# Study Questions on a Minibinder for Thioredoxin

The target is bacterial thioredoxin, and the binder is a small designed protein.

Target sequence: MAIQINETNFEKEVINSDVPVLVDFWAPWCAPCKTLGPVMDTLHDKLKGKAKVCKVNVDENPDLANRFGIRGIPTVISFNQGKTTETIVGVSNESAYLNALNLN

Starting binder: GEEEEFSEEEYLRQKPDGSLEPIEVKFFVEIDGKEKRISKKEYEELLKNNPDAKLFLEYEPIQ

Modelled complex:
């Protein structure tokens, strides 16, 4: 299951992560976001130890969404050693997310 | 297709304090690397019939 993120754990789970991180920005009113959710959960479980997958609800975390300039959702941002590496706007496939993590 | 007008149910989000905020939502699909704005009806059709479509929504507070 992907890690649920808010202001209190974002630094620990994403910025200070020892492995690359995908962060999925989503909202409950966004149907394509909800179709992507299970894909992200599966990817997190498959990559345990090699990468992390996190989710940020933009309705509950507007300051995090603003920090990263989120306007379109779903948006998936990859992080490596606390820095953003790639931004993927819109639903994509597993291969794109693995590439964003440098795991292909 | 015509662009859809405001829908208060469609454009309301719940903020962290529990209050409701009206937002404008625009529907897009990416085809061959190009973003194309689409109507709500086209969006719903793609969502139902083409699960691999690169759909995304943009949102903005109305006020």
């Amino acid at each position: 299951m992907a890690i649920q993120i808010n202001e209190t754990n974002f630094e620990k789970e994403v910025i200070n992560s020892d492995v690359p991180v995908l962060v999925d920005f989503w909202a409950p009113w966004c149907a394509p976001c909800k179709t992507l959710g299970p894909v992200m959960d599966t990817l997190h479980d498959k990559l345990k130890g090699k990468a992390k997958v996190c989710k940020v609800n933009v309705d509950e975390n507007p300051d995090l969404a603003n920090r990263f300039g989120i306007r379109g959702i779903p948006t998936v941002i990859s992080f490596n050693q606390g820095k953003t590496t790639e931004t993927i706007v819109g639903v994509s496939n597993e291969s794109a997310y693995l590439n964003a993590l440098n795991l292909n | 297709g015509e662009e859809e007008e405001f829908s208060e149910e469609e454009y309301l989000r719940q903020k962290p304090d529990g209050s409701l905020e009206p937002i404008e939502v625009k529907f897009f699909v990416e085809i061959d690397g190009k973003e194309k704005r689409i109507s709500k009806k086209e969006y719903e059709e793609l969502l139902k019939n083409n699960p691999d479509a690169k759909l995304f929504l943009e949102y903005e507070p109305i006020q």

The structures are models, and whether each change helps, hurts or leaves binding alone was likewise decided by computation, not by experiment.

1. The starting design is the first incumbent. Its Y59, on the binder's fourth strand, lies against the target's W29, V58 and I73, and its backbone hydrogen-bonds to the backbone of the target's R71. What happens with the substitution Y59W? The mutant comes out ahead in the prediction and becomes the incumbent. W59 still touches W29, V58 and I73 and adds the target's I70, R71 and G72, although the backbone bond to R71 is no longer seen. The likely reason is size: tryptophan offers a larger aromatic surface to this mostly nonpolar patch.

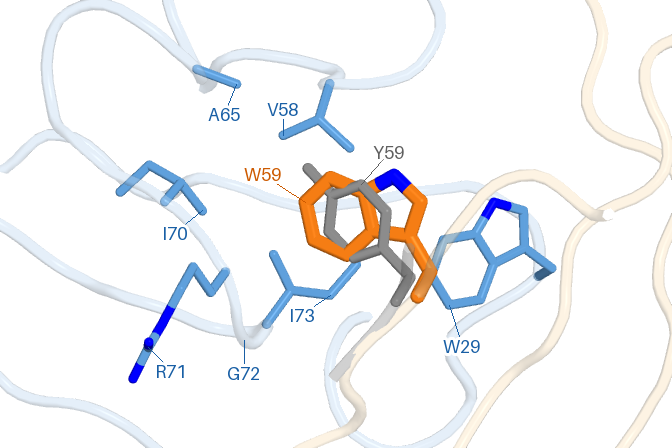
Close-up of Y59W, with the old side chain in gray, the new one in orange and target residues in blue, among them W29, V58, R71 and I73. In every panel, a dashed line is a polar contact in that particular model; the text goes by what most predictions agree on, which may be fewer bonds.

2. I23 sits on the binder's second strand, where its nonpolar side chain rests on the target's W29. How does the mutant fare with I23K? It falls far behind in the prediction, and the incumbent stays. The model no longer places K23 reliably against the target, so no new contacts can be read. A plausible reason is that a charged lysine is a poor substitute for a greasy side chain against the broad aromatic face of W29.

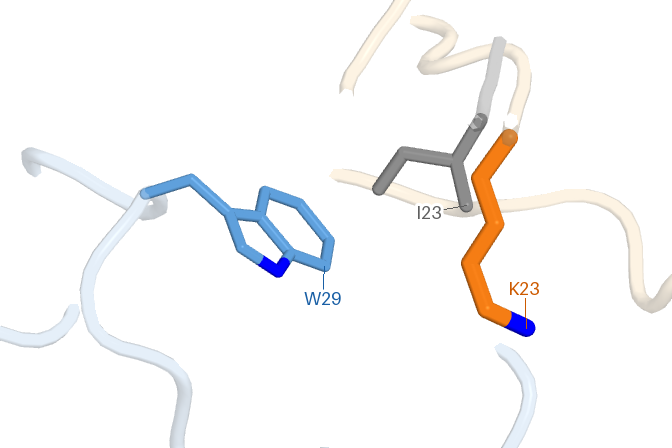
Close-up of I23K beside the target's W29.

3. Two substitutions arrive together: Q14K on the first strand, where Q14 only grazes the target's D59, and Y43M on the second helix, where Y43 lies against the target's P32. Where does the pair land? It comes out ahead in the prediction, and both changes are carried forward. K14 remains at the edge of D59, and M43 still contacts P32, so the contact list hardly moves. Methionine is flexible and nonpolar, which may suit P32, but this mutant cannot show which substitution matters.

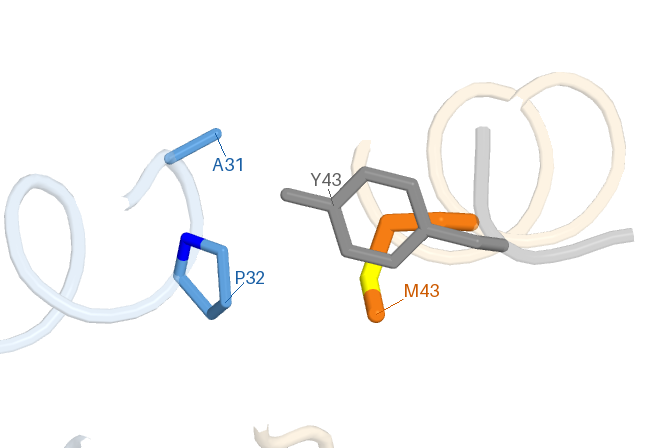
Close-up of Y43M near the target's A31 and P32.

4. Next come K54M and L55F. K54, in the loop before the fourth strand, has only light contact with the target's V89, G90, V91 and S92. L55, which begins that strand, touches P32 with its side chain and pairs with V91 through its backbone. Does the double mutant gain or lose? It drops far behind in the prediction, so the incumbent remains. F55 keeps both the P32 contact and the backbone bond to V91, while M54 stays lightly placed near V89 and V91. These contacts do not explain so large a loss, and the two changes cannot be separated.

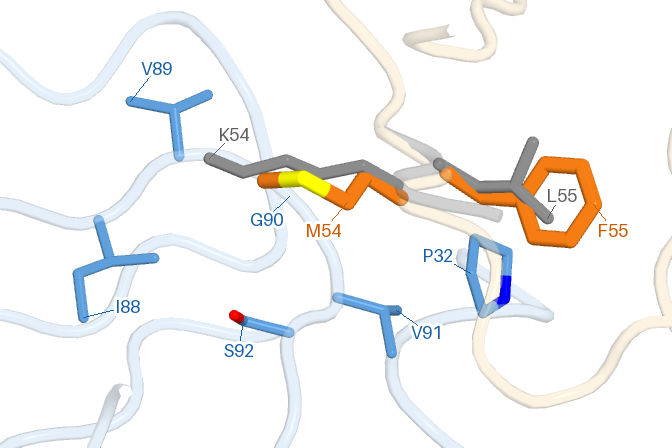
Close-up of L55F and K54M near target residues P32, V89, G90 and V91.

5. P16 is a loop residue resting on the target's E60 and P62, and L47, on the second helix, covers the target's A31 and P32. What does the combination of P16S and L47Y do? The mutant comes out far behind in the prediction, and neither change is kept. S16 has no lasting contact with the target, and Y47 touches T35 instead of A31 and P32. Small, polar serine probably offers too little nonpolar surface to replace proline, though the share of the loss due to each substitution is unknown.

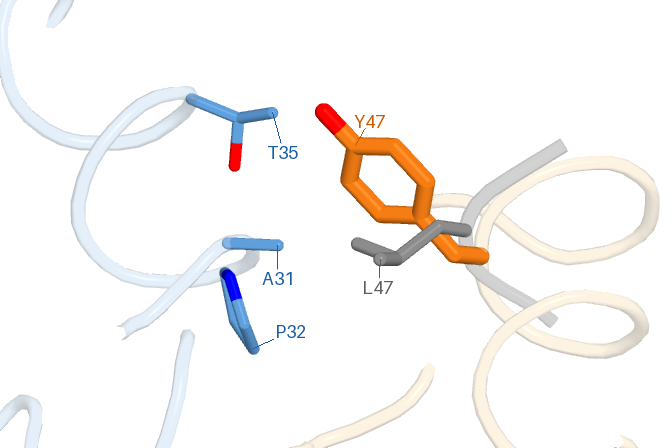
Close-up of L47Y near the target's A31, P32 and T35.

6. Consider K15L with L57Q. K15, on the first strand, is only loosely near the target's D59. L57, in the middle of the fourth strand, lies against W29, C30 and P32 of the target, and its backbone bonds to that of I73. Is the mutant better or worse? It comes out ahead in the prediction, and both substitutions join the incumbent. Q57 keeps the backbone bond and the contacts with C30 and P32, while its side chain now hydrogen-bonds to the backbone of W29 and A31. Elsewhere, the binder's E58 regains a salt bridge with the target's R71, and R13 loses a hydrogen bond to the backbone of D59. Glutamine's polar amide can make bonds that leucine cannot, a likely help, but K15L may also contribute.

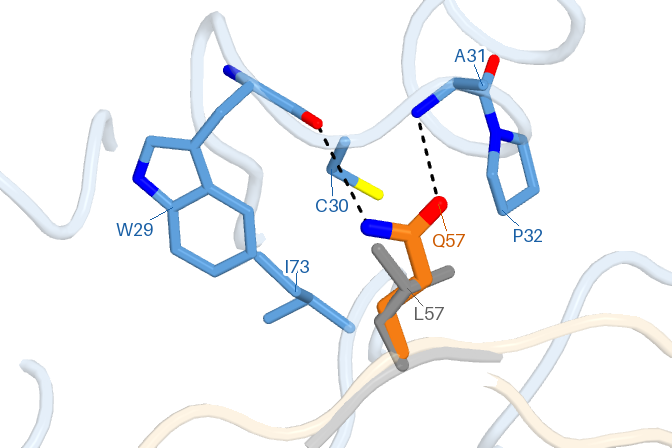
Close-up of L57Q near target residues W29, C30, A31, P32 and I73.

7. M43, now on the binder's second helix, touches the target's P32. What if M43Y restores the tyrosine found there at the start? The mutant comes out far behind in the prediction, and methionine stays. Y43 still reaches P32, but K54 loses its contact with the target's G90 and Q57 loses its own with P32, while W59 gains one with R71. With only this residue changed, methionine is clearly favored in the current design. Tyrosine's bulk and polar hydroxyl may fit less well beside P32.

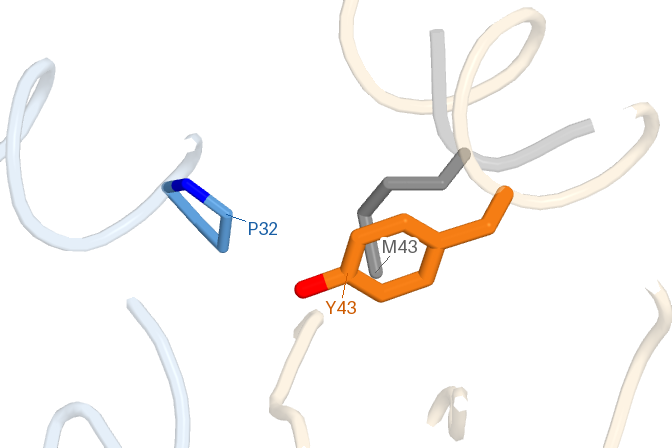
Close-up of M43Y at the target's P32.

8. E8 lies in a loop and E24 on the second strand, and neither has a lasting contact with the target. What do E8D and E24N change? The mutant comes out level with the incumbent in the prediction, so the incumbent stays. D8 and N24 do not touch the target either. That fits the result: both substitutions are modest and sit away from the interface.

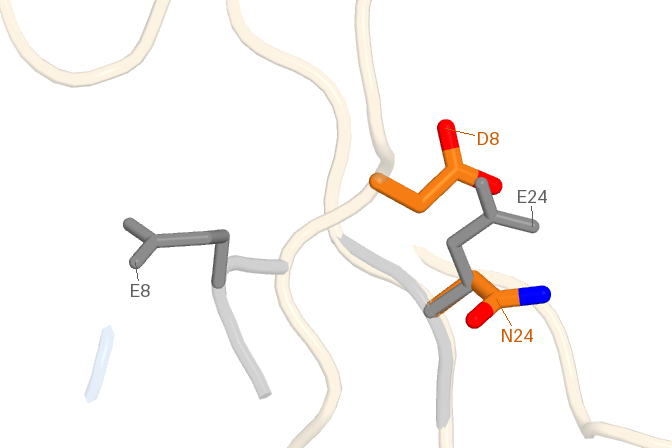
Close-up of E8D and E24N, with the old binder laid onto the new pose and no target residue close enough to be drawn.

9. F56, on the fourth strand, rests on the target's V89 and G90. What follows from F56W, which exchanges one aromatic for a larger one? The prediction puts the mutant level with the incumbent, which is kept. W56 covers the same two residues. Nearby, W59 gains a contact with the target's R71 while E58 loses its salt bridge to it. Both side chains are aromatic and nonpolar, which probably explains why either serves here.

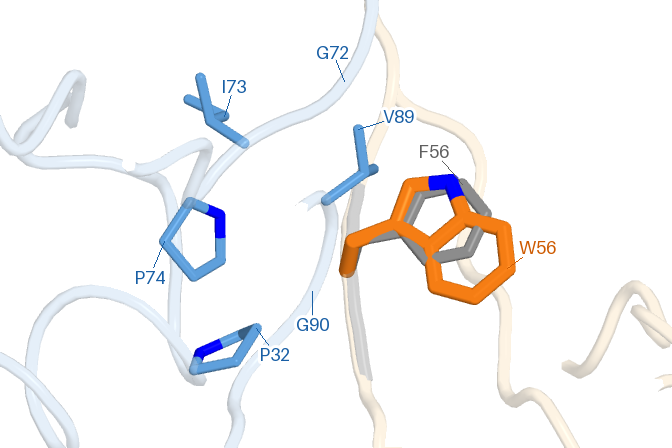
Close-up of F56W near target residues including P74, V89 and G90.

10. E58, the next residue along the fourth strand, lies against the target's R71 and forms a salt bridge with it. How does E58W compare? The mutant comes out behind in the prediction, and glutamate stays. W58 touches both R71 and G72 but cannot form the salt bridge, and K54 loses its contact with the target's G90. One possible reason is that so large an aromatic is hard to accommodate here, though the contacts alone do not prove it.

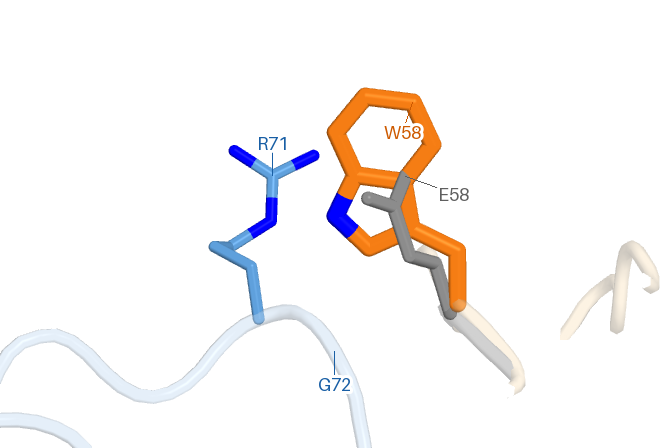
Close-up of E58W near the target's R71 and G72.

11. Now K54N is paired with E58Y. In the incumbent, K54 touches the target's G90, and E58 holds its contact and salt bridge with R71. Does this pair do any better? It comes out behind in the prediction, and the incumbent stands. N54 keeps G90 and its side chain gains hydrogen bonds to the backbone of V89 and V91, while Y58 touches R71 and G72 without the salt bridge. New polar bonds evidently do not guarantee a gain. Y58 may be too bulky, but the effects of the two changes are not separated.

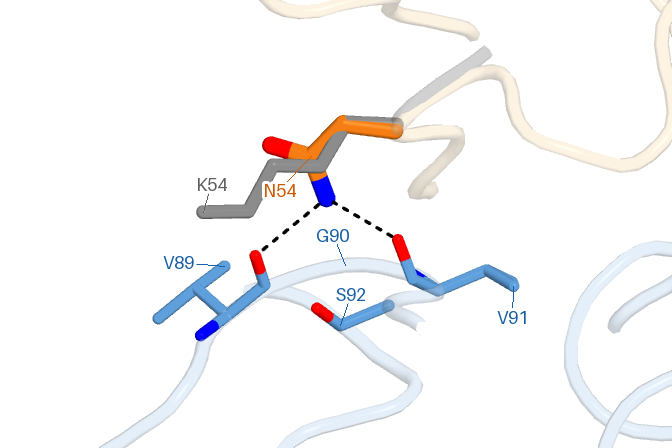
Close-up of K54N near target residues V89, G90, V91 and S92.

12. P16 still rests on the target's E60 and P62, and L47 on A31 and P32. What becomes of the mutant with P16D and L47A? It comes out far behind in the prediction, and both original residues stay. The model offers no trustworthy placement of this mutant, so its contacts cannot be compared. Aspartate would bring negative charge near the target's acidic E60, and alanine has much less nonpolar surface than leucine. Either could hurt, and the pair does not say which does.

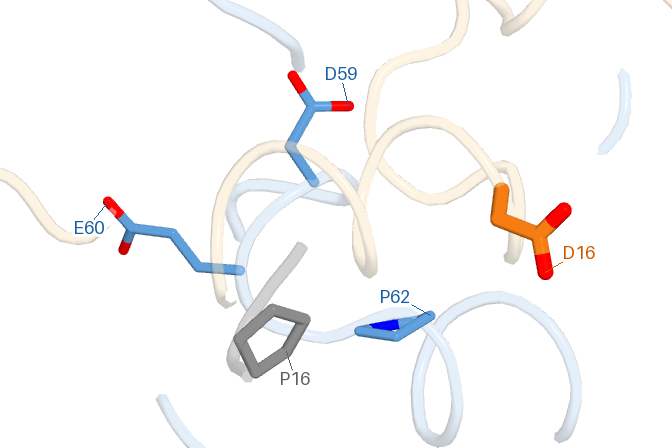
Close-up of P16D, with the mutant laid onto the earlier design's pose near the target's D59, E60 and P62.

13. P16N is combined with W59D. The incumbent's W59 covers the target's W29, V58, I70 and I73, while P16 touches E60 and P62. Where does this mutant rank? Far behind in the prediction, so the incumbent remains. Once more the binder cannot be placed with confidence, and no new contacts can be trusted. A small, charged aspartate cannot supply tryptophan's broad nonpolar surface, a probable part of the loss, though P16N is also present.

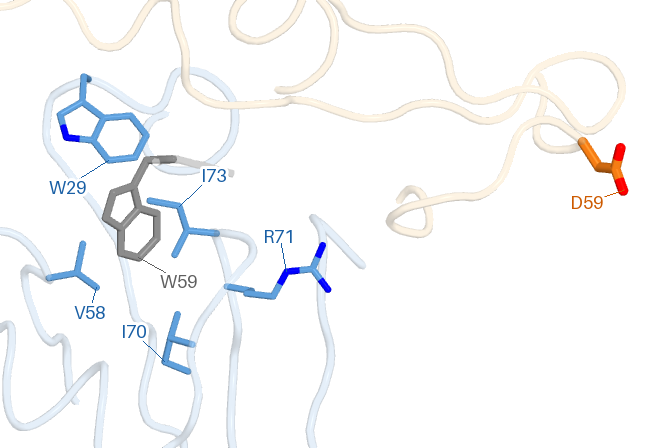
Close-up of W59D, with the mutant laid onto the earlier design's pose near target residues W29, V58, I70 and I73.

14. Take Q57A with W59F. Q57's side chain hydrogen-bonds to the backbone of the target's W29 and A31 and touches C30 and P32, while its backbone pairs with I73. W59 covers W29, V58, I70 and I73. What is the result? The mutant comes out behind in the prediction, and neither change is adopted. A57 keeps C30 and the backbone bond but loses the side-chain bonds, and F59 touches only W29. A few new contacts form elsewhere, including one from L47 to the target's T35. Less polar bonding and a smaller aromatic surface both fit the loss, in unknown proportion.

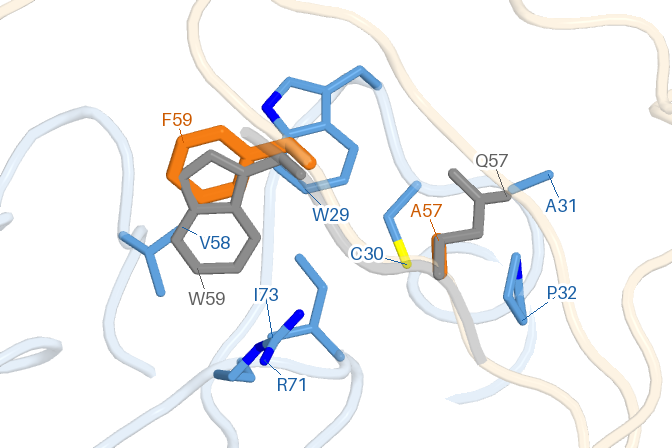
Close-up of Q57A and W59F near target residues W29, C30, A31, P32 and I73.

15. P16T changes the loop proline by itself. The incumbent's P16 touches E60 and P62 of the target. What does threonine do in its place? The mutant comes out far behind in the prediction, and proline is retained. T16 has no steady contact with the target, and R13 also loses its contact and salt bridge with D59. Threonine is more polar than proline and may suit P62 less well, but the size of the loss suggests that the change disturbs more than one side chain.

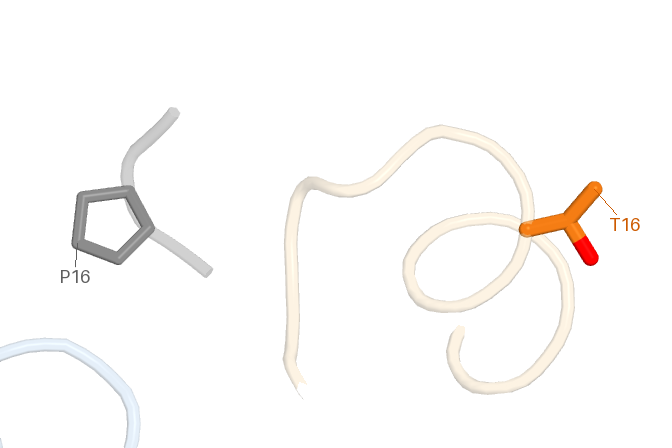
Close-up of P16T, with the old binder laid onto the new pose and no target residue close enough to be drawn.

16. E58S gives the R71 position a small, uncharged side chain in place of the glutamate that makes the salt bridge. How much does it matter? The mutant comes out level with the incumbent in the prediction, and the incumbent stays. S58 only brushes W29, R71 and G72 of the target, and K54 loses its contact with G90. The salt bridge therefore seems to add little to predicted binding, perhaps because R71 is also content with other surroundings.

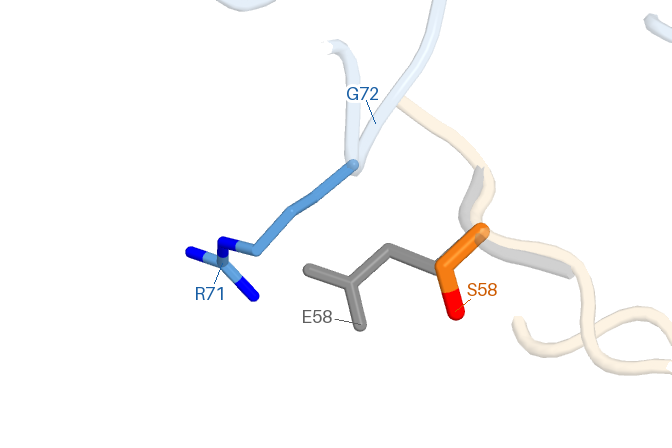
Close-up of E58S near the target's R71 and G72.

17. Finally, L55K is joined by E58D. L55 touches the target's P32 and pairs with V91 through its backbone, and E58 forms its salt bridge with R71. What does the prediction say? The mutant comes out far behind, and the incumbent is unchanged. K55 keeps both the P32 contact and the backbone bond, while D58 trades the salt bridge for a side-chain hydrogen bond to the backbone of G72. A charged lysine is probably less at home than leucine beside P32, but E58D may share the blame.

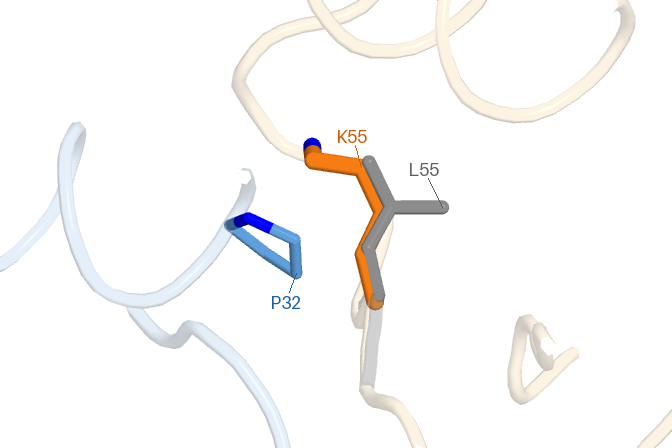
Close-up of L55K at the target's P32.

The overall best is therefore the mutant from the sixth question, which carries Y59W, Q14K, Y43M, K15L and L57Q. It comes out far ahead of the starting design in the prediction; whether it truly binds is unknown.

Final binder: GEEEEFSEEEYLRKLPDGSLEPIEVKFFVEIDGKEKRISKKEMEELLKNNPDAKLFQEWEPIQ

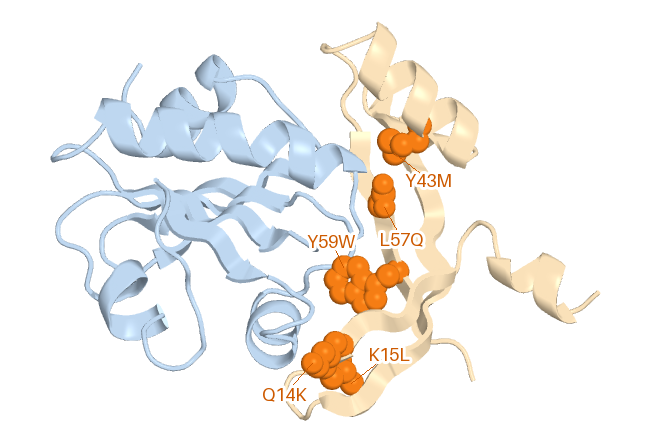
The whole final complex, with the target in pale blue, the binder in pale orange and the side chains that differ from the start as orange spheres.

What does thioredoxin want from a binder at this site? The predictions favor a mainly nonpolar surface around the target's W29 and P32, framed by backbone pairing along the binder's fourth strand. Position 59 wants a large aromatic: tryptophan outranks tyrosine, and the mutants with phenylalanine or aspartate there also fall behind, each alongside a second change. Position 23 wants a nonpolar side chain against W29, and lysine is to be avoided. Position 43 favors methionine over tyrosine beside P32. Position 56 accepts either phenylalanine or tryptophan over V89 and G90.

Position 16 should stay proline, since threonine alone costs a great deal and every other mutant changed there also falls far behind. Leucine is the safe choice at 47 and 55, though their replacements were tried only in pairs. At 57, glutamine's side-chain bonds to the target's backbone look useful, but its benefit was never isolated. Position 58 tolerates glutamate or serine near R71; tryptophan is disfavored, and tyrosine and aspartate are doubtful because they came with other changes. The same doubt covers replacing K54.

R13, which forms a salt bridge with the target's D59, and Y11 and V25, which touch W29, were never changed, so their importance is only suggested by their contacts. The broader lesson is that keeping a contact does not ensure keeping predicted binding: the side chain must also suit its surroundings in size and polarity.